# Designing a minibinder for ribosomal protein bS20

How can a small protein grip a helical surface crowded with lysines and arginines and dotted with a few hydrophobic side chains? Charged groups need partners or water, while hydrocarbon favors burial, so a binder must satisfy both at close quarters. The target here is small ribosomal subunit protein bS20 from Verrucomicrobiota, and the binder is a 78-residue minibinder that meets it with two helices.

Target sequence: MANTKASLKDIRQIEKRTEHNKQVRSRLKTLARKVKAARATGDSDQAKSAARDYIAASDKAAKSSIIHPNKANRHKASVSDLVR

Starting binder: NEAEEIVDYIWRRARRIVEELIEIIEQMQEEGEDTEEAIEVLFLVAQYFNKIMNRIQDAVDDAEEEEEEEEEAARRRQ

In silico complex, binder last:
């Protein structure tokens, strides 16, 4: 197998995956901040909408192995009151 | 916050270093040099950078979450 041999393409794929993972983590933090801000202002509709987005993004990130499932569960628990 | 900015800076720096090393390897190939071992080493370095940075990012995120929980708990005790 060229299975054990690396190529420049393999290295570039690591770089692309690294950038994608960073973008996903950044979005999770942005969504968490949106939920927190909406709670603070009392905008219930915005808080629920951001919470739904946060849950979906957390699940997607865990399925892609970007974050551990335990971390996704903690994220979802932190906003569970907003989504029943 | 400062920890997140530091992690982001290191992340960008590590990616830039890997990109520069790829360019060097490409130049070596144009000059007819054997680059197989250099590519394998860089591949391992890139993998280790990715693993280390993910672990550091997880630790920073967990610390931030713990601080927020402690702050909320403290306010509720008032």
């Amino acid at each position: 197998m060229a299975n054990t041999k690396a190529s420049l393409k393999d290295i570039r794929q690591i770089e692309k995956r690294t950038e994608h993972n960073k973008q996903v983590r950044s979005r999770l933090k942005t969504l968490a901040r949106k939920v927190k801000a909406a709670r603070a202002t009392g905008d219930s509709d915005q808080a629920k909408s951001a919470a739904r987005d946060y849950i979906a993004a957390s699940d997607k990130a865990a399925k892609s192995s970007i974050i551990h499932p335990n971390k996704a569960n903690r994220h979802k628990a932190s906003v569970s009151d907003l989504v029943r | 916050n400062e920890a997140e900015e530091i992690v982001d800076y290191i992340w960008r720096r590590a990616r830039r270093i890997v990109e520069e090393l790829i360019e060097i390897i490409e130049q070596m190939q144009e000059e007819g040099e054997d680059t197989e071992e250099a590519i394998e080493v860089l591949f391992l370095v890139a993998q280790y950078f990715n693993k280390i940075m993910n672990r550091i990012q997880d630790a920073v995120d967990d610390a931030e979450e713990e601080e927020e929980e402690e702050e909320e708990a403290a306010r509720r005790r008032q």

All structures and binding outcomes here are computed estimates, and none has been measured.

## Gln29 to Trp, Asp62 to Glu, Glu65 to Tyr

Problem: Is this variant a weaker or stronger partner for the target than the starting design?

Solution: Far weaker, the prediction says. In the starting binder, Gln29 on helix 1 grazes target Leu8. On helix 2, Asp62 forms a salt bridge with target Arg74, and Glu65 hydrogen-bonds to target His75. The variant has no reliable modelled placement, so neither contacts nor any single mutation can be blamed. The starting design stays.

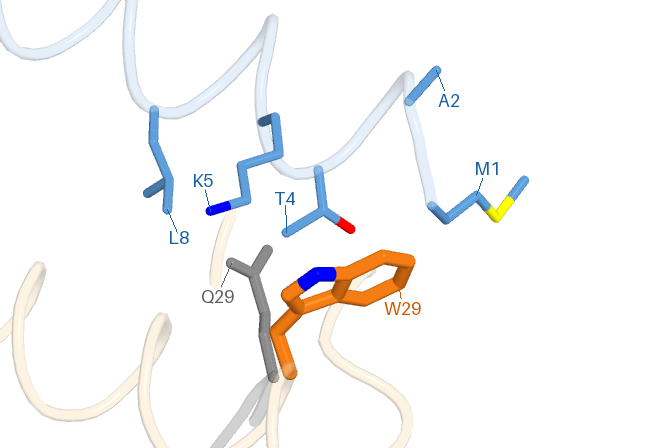
Gln29 to Trp near target Thr4, Lys5 and Leu8, with the old side chain gray, the new one orange and target residues blue. These views use one predicted model apiece and draw its polar contacts as dashes; the description keeps to bonds found in a majority of the models.

## Glu19 to Lys

Problem: Does this variant retain less affinity than the best design so far?

Solution: No, it is predicted to retain about the same. Neither side chain at this helix 1 position makes lasting contact with the target, which may be why reversing the charge matters so little. Glu19 stays.

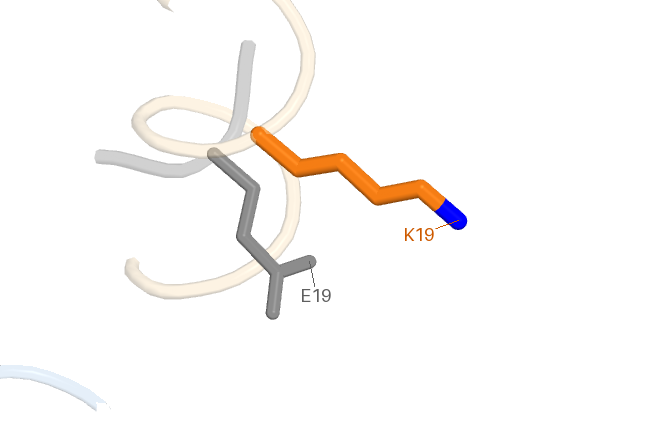
Glu19 to Lys, with no target residue near enough to draw.

## Glu4 to Tyr

Problem: Does this mutation compromise binding?

Solution: No, predicted binding is essentially intact. Binder Glu4, early in helix 1, lies against target Lys29 and pairs with its charge. Tyrosine keeps the contact but loses the salt bridge, suggesting that this pairing is dispensable. The mutation is not kept.

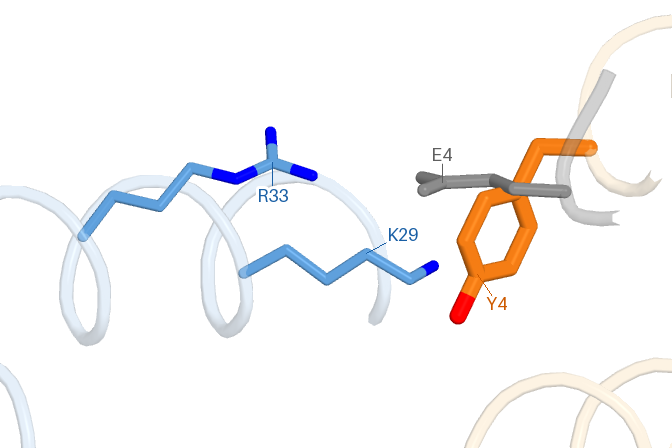
Glu4 to Tyr beside target Lys29 and Arg33.

## Gln57 to Phe

Problem: What is the impact of this mutation on binding strength?

Solution: Predicted binding strength increases. Gln57 on helix 2 rests against target Arg25, whereas phenylalanine meets target Lys22. Lysine has a long hydrocarbon stem, which plausibly suits an aromatic ring. Binder Asn50 and Asn54 also gain hydrogen bonds to target Glu15 and Thr18 respectively, although binder Asp58 loses its salt bridge to target Arg25. Phe57 is carried forward.

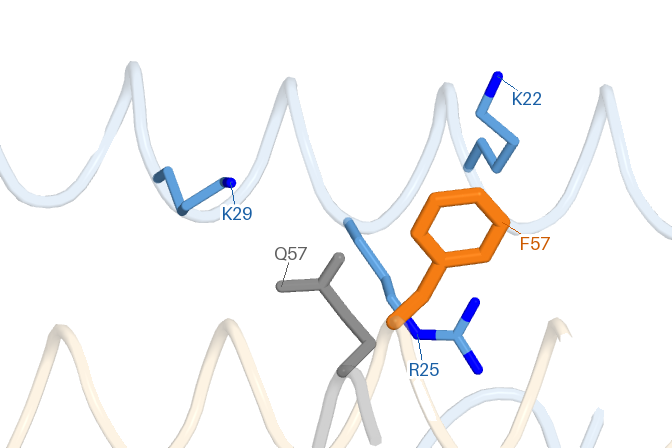
Gln57 to Phe among target Lys22, Arg25 and Lys29.

## Phe43 to His

Problem: Is binding tighter or looser after this mutation?

Solution: Tighter, by prediction. Phe43 on helix 2 spreads across target Ala6, Asp10, Ile11 and Ile14, while histidine keeps only Ile11. A smaller, more polar ring may be more comfortable near the acidic Asp10, but the contacts do not explain the gain. His43 joins Phe57 in the best design so far.

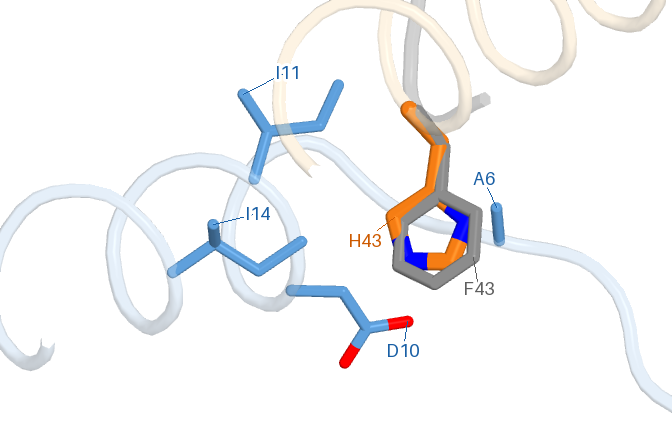
Phe43 to His near target Ala6, Asp10, Ile11 and Ile14.

## Glu64 to Val

Problem: Would you keep this variant or drop it?

Solution: Either way, predicted binding hardly shifts. Glu64 on helix 2 forms a salt bridge with target Lys29, whereas valine only brushes target Arg33. New salt bridges from binder Glu36 to target Lys5 and from binder Glu68 to target Arg33 may offset the loss. Glu64 stays.

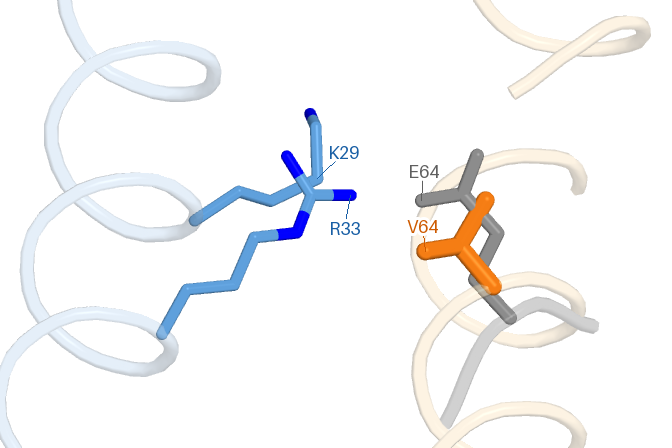
Glu64 to Val near target Lys29 and Arg33.

## Ile22 to Arg, Phe49 to His, Asn50 to Gln

Problem: Is this variant a weaker or stronger partner for the target?

Solution: Weaker, it appears from the prediction. Ile22 on helix 1 nestles among target Leu8, Ile11 and Arg12. Arginine gives up that packing and brings positive charge close to Arg12. On helix 2, His49 gains a hydrogen bond to target Glu15, where Phe49 has no lasting contact. Gln50 still touches target Ile14 but loses the asparagine's hydrogen bond to target Thr18. Arg22 is a likely culprit, though this variant cannot isolate it. None of the mutations is kept.

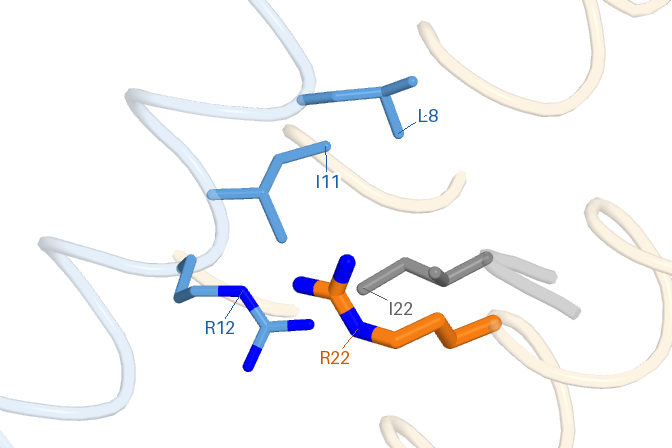
Ile22 to Arg beside target Leu8, Ile11 and Arg12.

## Glu36 to Asp, Asn50 to Gln, Asp61 to Glu

Problem: Does this variant retain less affinity than the best design so far?

Solution: No, its expected affinity is about the same. On helix 2, Asp36 gains a salt bridge to target Lys5, while Gln50 again lacks the hydrogen bond to target Thr18. Asp61 pairs with target Arg25 and Lys29, and the longer Glu61 pairs with Arg25 and Lys71 instead. Gains and losses may cancel, and the variant is set aside.

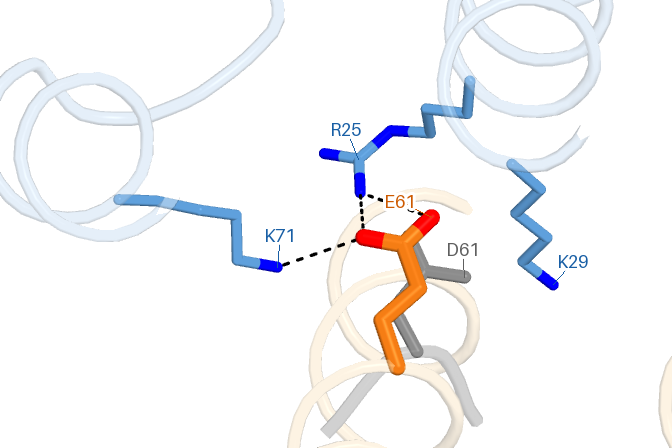
Asp61 to Glu among target Arg25, Lys29 and Lys71.

## Ile39 to Thr, Asn54 to Leu, Asp58 to Ser

Problem: Do these mutations compromise binding?

Solution: They do not; they are predicted to strengthen it. All lie on helix 2. Ile39 touches target Ser7, and Thr39 reaches target Leu8 as well. Leu54 replaces a hydrogen bond to target Asn21 with packing against Asn21 and Thr18. Ser58 surrenders a salt bridge to target Arg25 and only skims that residue. Better packing may outweigh the lost polar interactions, but the credit belongs to the set. All three are carried forward.

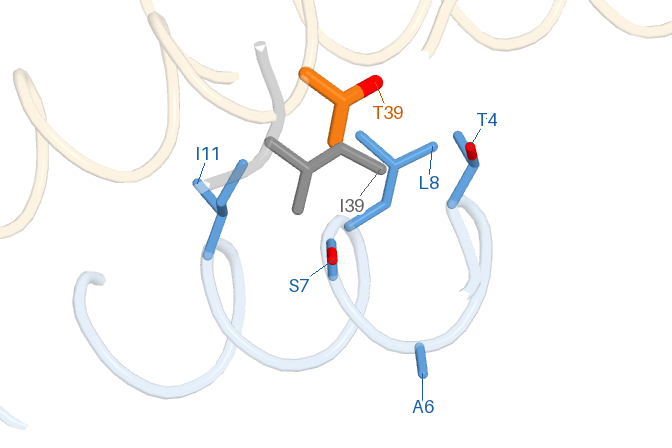
Ile39 to Thr near target Ser7, Leu8 and Ile11.

## Asn50 to Gln

Problem: What impact does this mutation alone have on binding strength?

Solution: Predicted strength is about unchanged. Like Asn50, the glutamine now touches target Ile14 and hydrogen-bonds to target Thr18. It adds a hydrogen bond to the Ile14 backbone, with no evident benefit. Either amide seems acceptable here, and Asn50 stays.

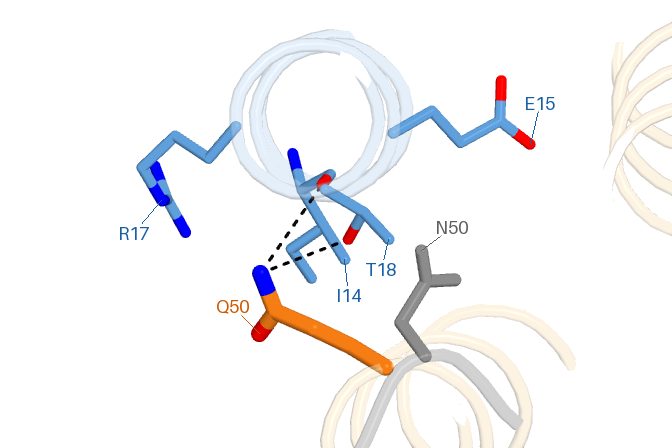
Asn50 to Gln near target Ile14, Glu15, Arg17 and Thr18.

## Ile25 to Val, Phe57 to Leu, Glu65 to Val

Problem: Is binding tighter or looser after these mutations?

Solution: Much looser, as modelled. Val25 on helix 1 keeps the contact with target Leu8. Phe57 by now spans target Thr18, Lys22 and Arg25, but leucine reaches only Lys22. Val65 loses both the glutamate's salt bridge to target Lys71 and its hydrogen bond to target His75. These helix 2 losses could each contribute, and the variant is dropped.

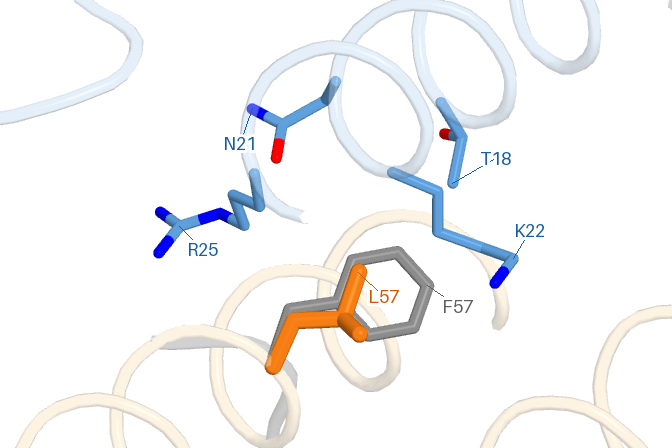
Phe57 to Leu near target Thr18, Asn21, Lys22 and Arg25.

## Val18 to Ile, Ile22 to Pro, Leu42 to His

Problem: Would you keep this variant or drop it?

Solution: Drop it; predicted binding suffers badly. Binder Val18 touches target Glu15, while binder Ile22 and Leu42 converge on target Ile11 from different helices. The variant yields no trustworthy arrangement with the target. Proline probably disrupts helix 1, and histidine adds polarity at a hydrophobic contact, but their effects cannot be separated.

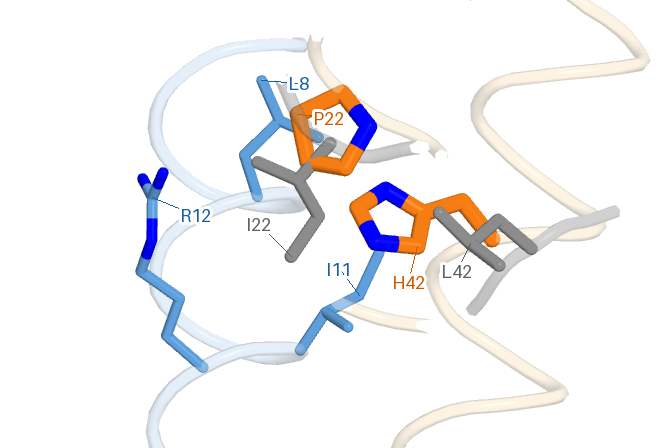
Ile22 to Pro and Leu42 to His, laid onto the earlier design's pose near target Leu8, Ile11 and Arg12.

## Ile22 to Arg

Problem: With only this mutation, is the binder a weaker or stronger partner?

Solution: Far weaker, according to the prediction. Arginine still touches target Ile11 and Arg12 and even forms a salt bridge with target Glu15. However, it leaves target Leu8 and sets its charge beside Arg12, which loses its salt bridge to binder Glu19. Lost hydrophobic packing and repulsion would account for the harm in both Arg22 variants. Ile22 stays.

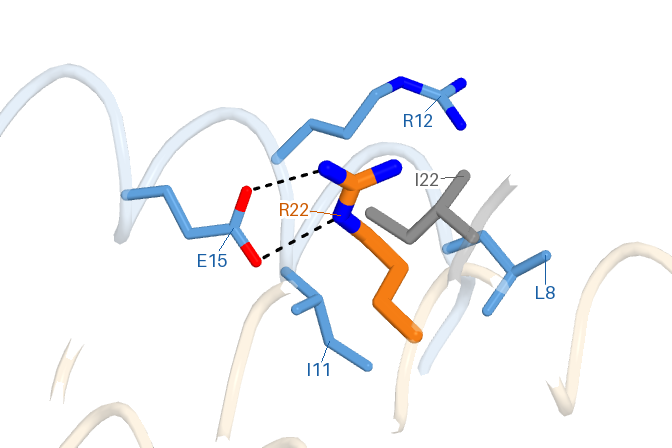
Ile22 to Arg among target Leu8, Ile11, Arg12 and Glu15.

## Ala46 to Gln

Problem: Does this variant retain less affinity than the best design so far?

Solution: Yes, it is expected to retain far less. Ala46 on helix 2 makes only glancing contact with target Ile11, Ile14 and Glu15. With glutamine, no dependable binding position emerges. One inference is that the helices approach too closely here for a long polar side chain. Ala46 stays.

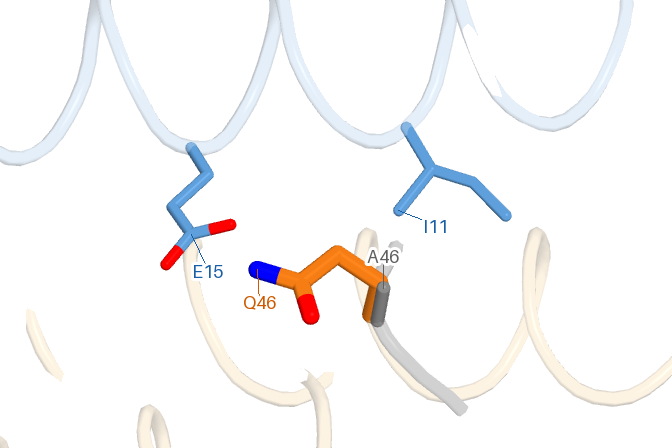
Ala46 to Gln near target Ile11 and Glu15.

## Glu26 to Asp, Glu40 to Ser, Phe57 to Ala

Problem: Do these mutations compromise binding?

Solution: Yes, predicted binding is severely compromised. Glu26 on helix 1 lies against target Leu8 and pairs with target Arg12, while the shorter aspartate just grazes Leu8. Binder position 40 has no lasting contact either way. Ala57 keeps target Arg25 but lets go of Thr18 and Lys22. Lost reach at positions 26 and 57 is a plausible shared cause, and the variant is dropped.

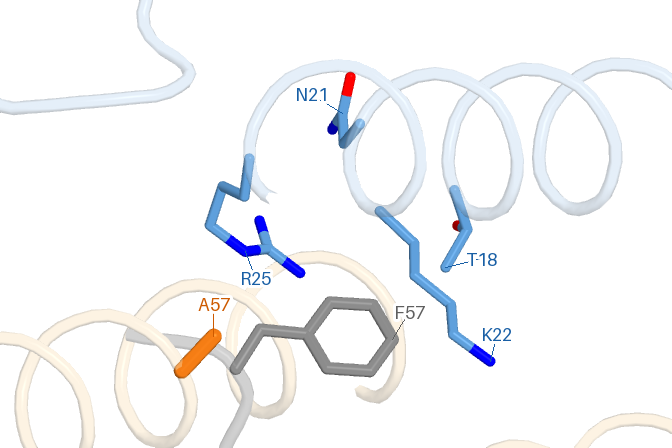
Phe57 to Ala near target Thr18, Asn21, Lys22 and Arg25.

## Asp61 to Glu

Problem: What does this mutation do to binding strength by itself?

Solution: Predicted strength decreases. As before, glutamate keeps the salt bridge to target Arg25 but trades target Lys29 for Lys71. Binder Glu65 also stops resting against Lys71. The shorter aspartate seems to fit this cluster better; in the earlier Glu61 variant, companion mutations or the different background may have hidden the cost. Asp61 stays.

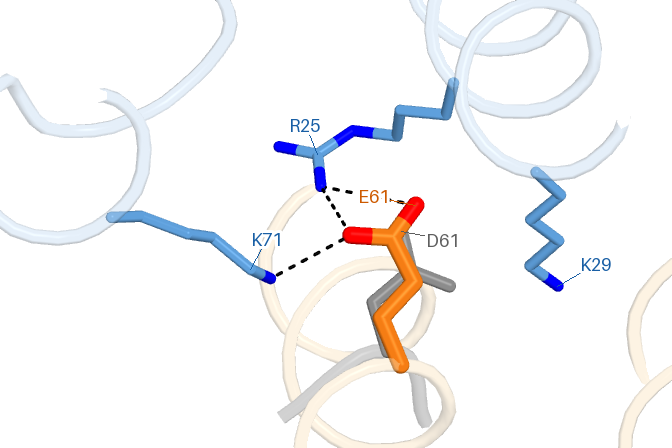
Asp61 to Glu beside target Arg25, Lys29 and Lys71.

## What this target wants from a binder

The best design overall carries Ile39 to Thr, Phe43 to His, Asn54 to Leu, Gln57 to Phe and Asp58 to Ser. It is predicted to bind far better than the starting design, with a confidently modelled interface.

Final binder: NEAEEIVDYIWRRARRIVEELIEIIEQMQEEGEDTEEATEVLHLVAQYFNKIMLRIFSAVDDAEEEEEEEEEAARRRQ

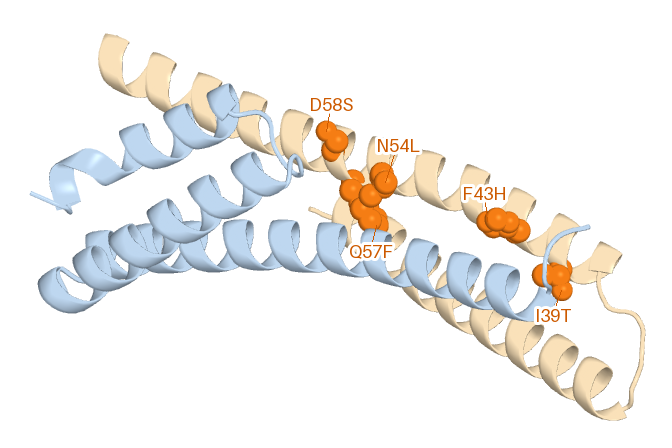
The final complex, with the target pale blue, the binder pale orange and the side chains that differ from the start as orange spheres.

Around target Leu8 and Ile11, the predictions favor hydrophobic side chains, supplied by binder Ile22, Ile25 and Leu42. They also favor histidine over phenylalanine at binder position 43 and a small residue at 46. Along target Thr18, Lys22 and Arg25, they favor an aromatic ring at binder position 57, with Trp11 also covering Thr18 and Lys22. Either amide serves at binder position 50, while Thr39, Leu54 and Ser58 are supported only as a group.

The modelled interface also matches the target's positive charges with binder acids: Glu26 with Arg12, Asp8 with Lys22, Asp61 with Arg25 and Lys29, and Glu65 with Lys71. Of these acids, only Asp61 is changed alone, and there the shorter side chain is favored. Salt bridges from binder positions 4 and 64 appear dispensable.

The predictions argue against arginine at binder position 22 and glutamine at 46. Less directly, since these mutations come in groups, they warn against proline in helix 1, shrinking Phe57 or Glu26, and removing the charge at position 65.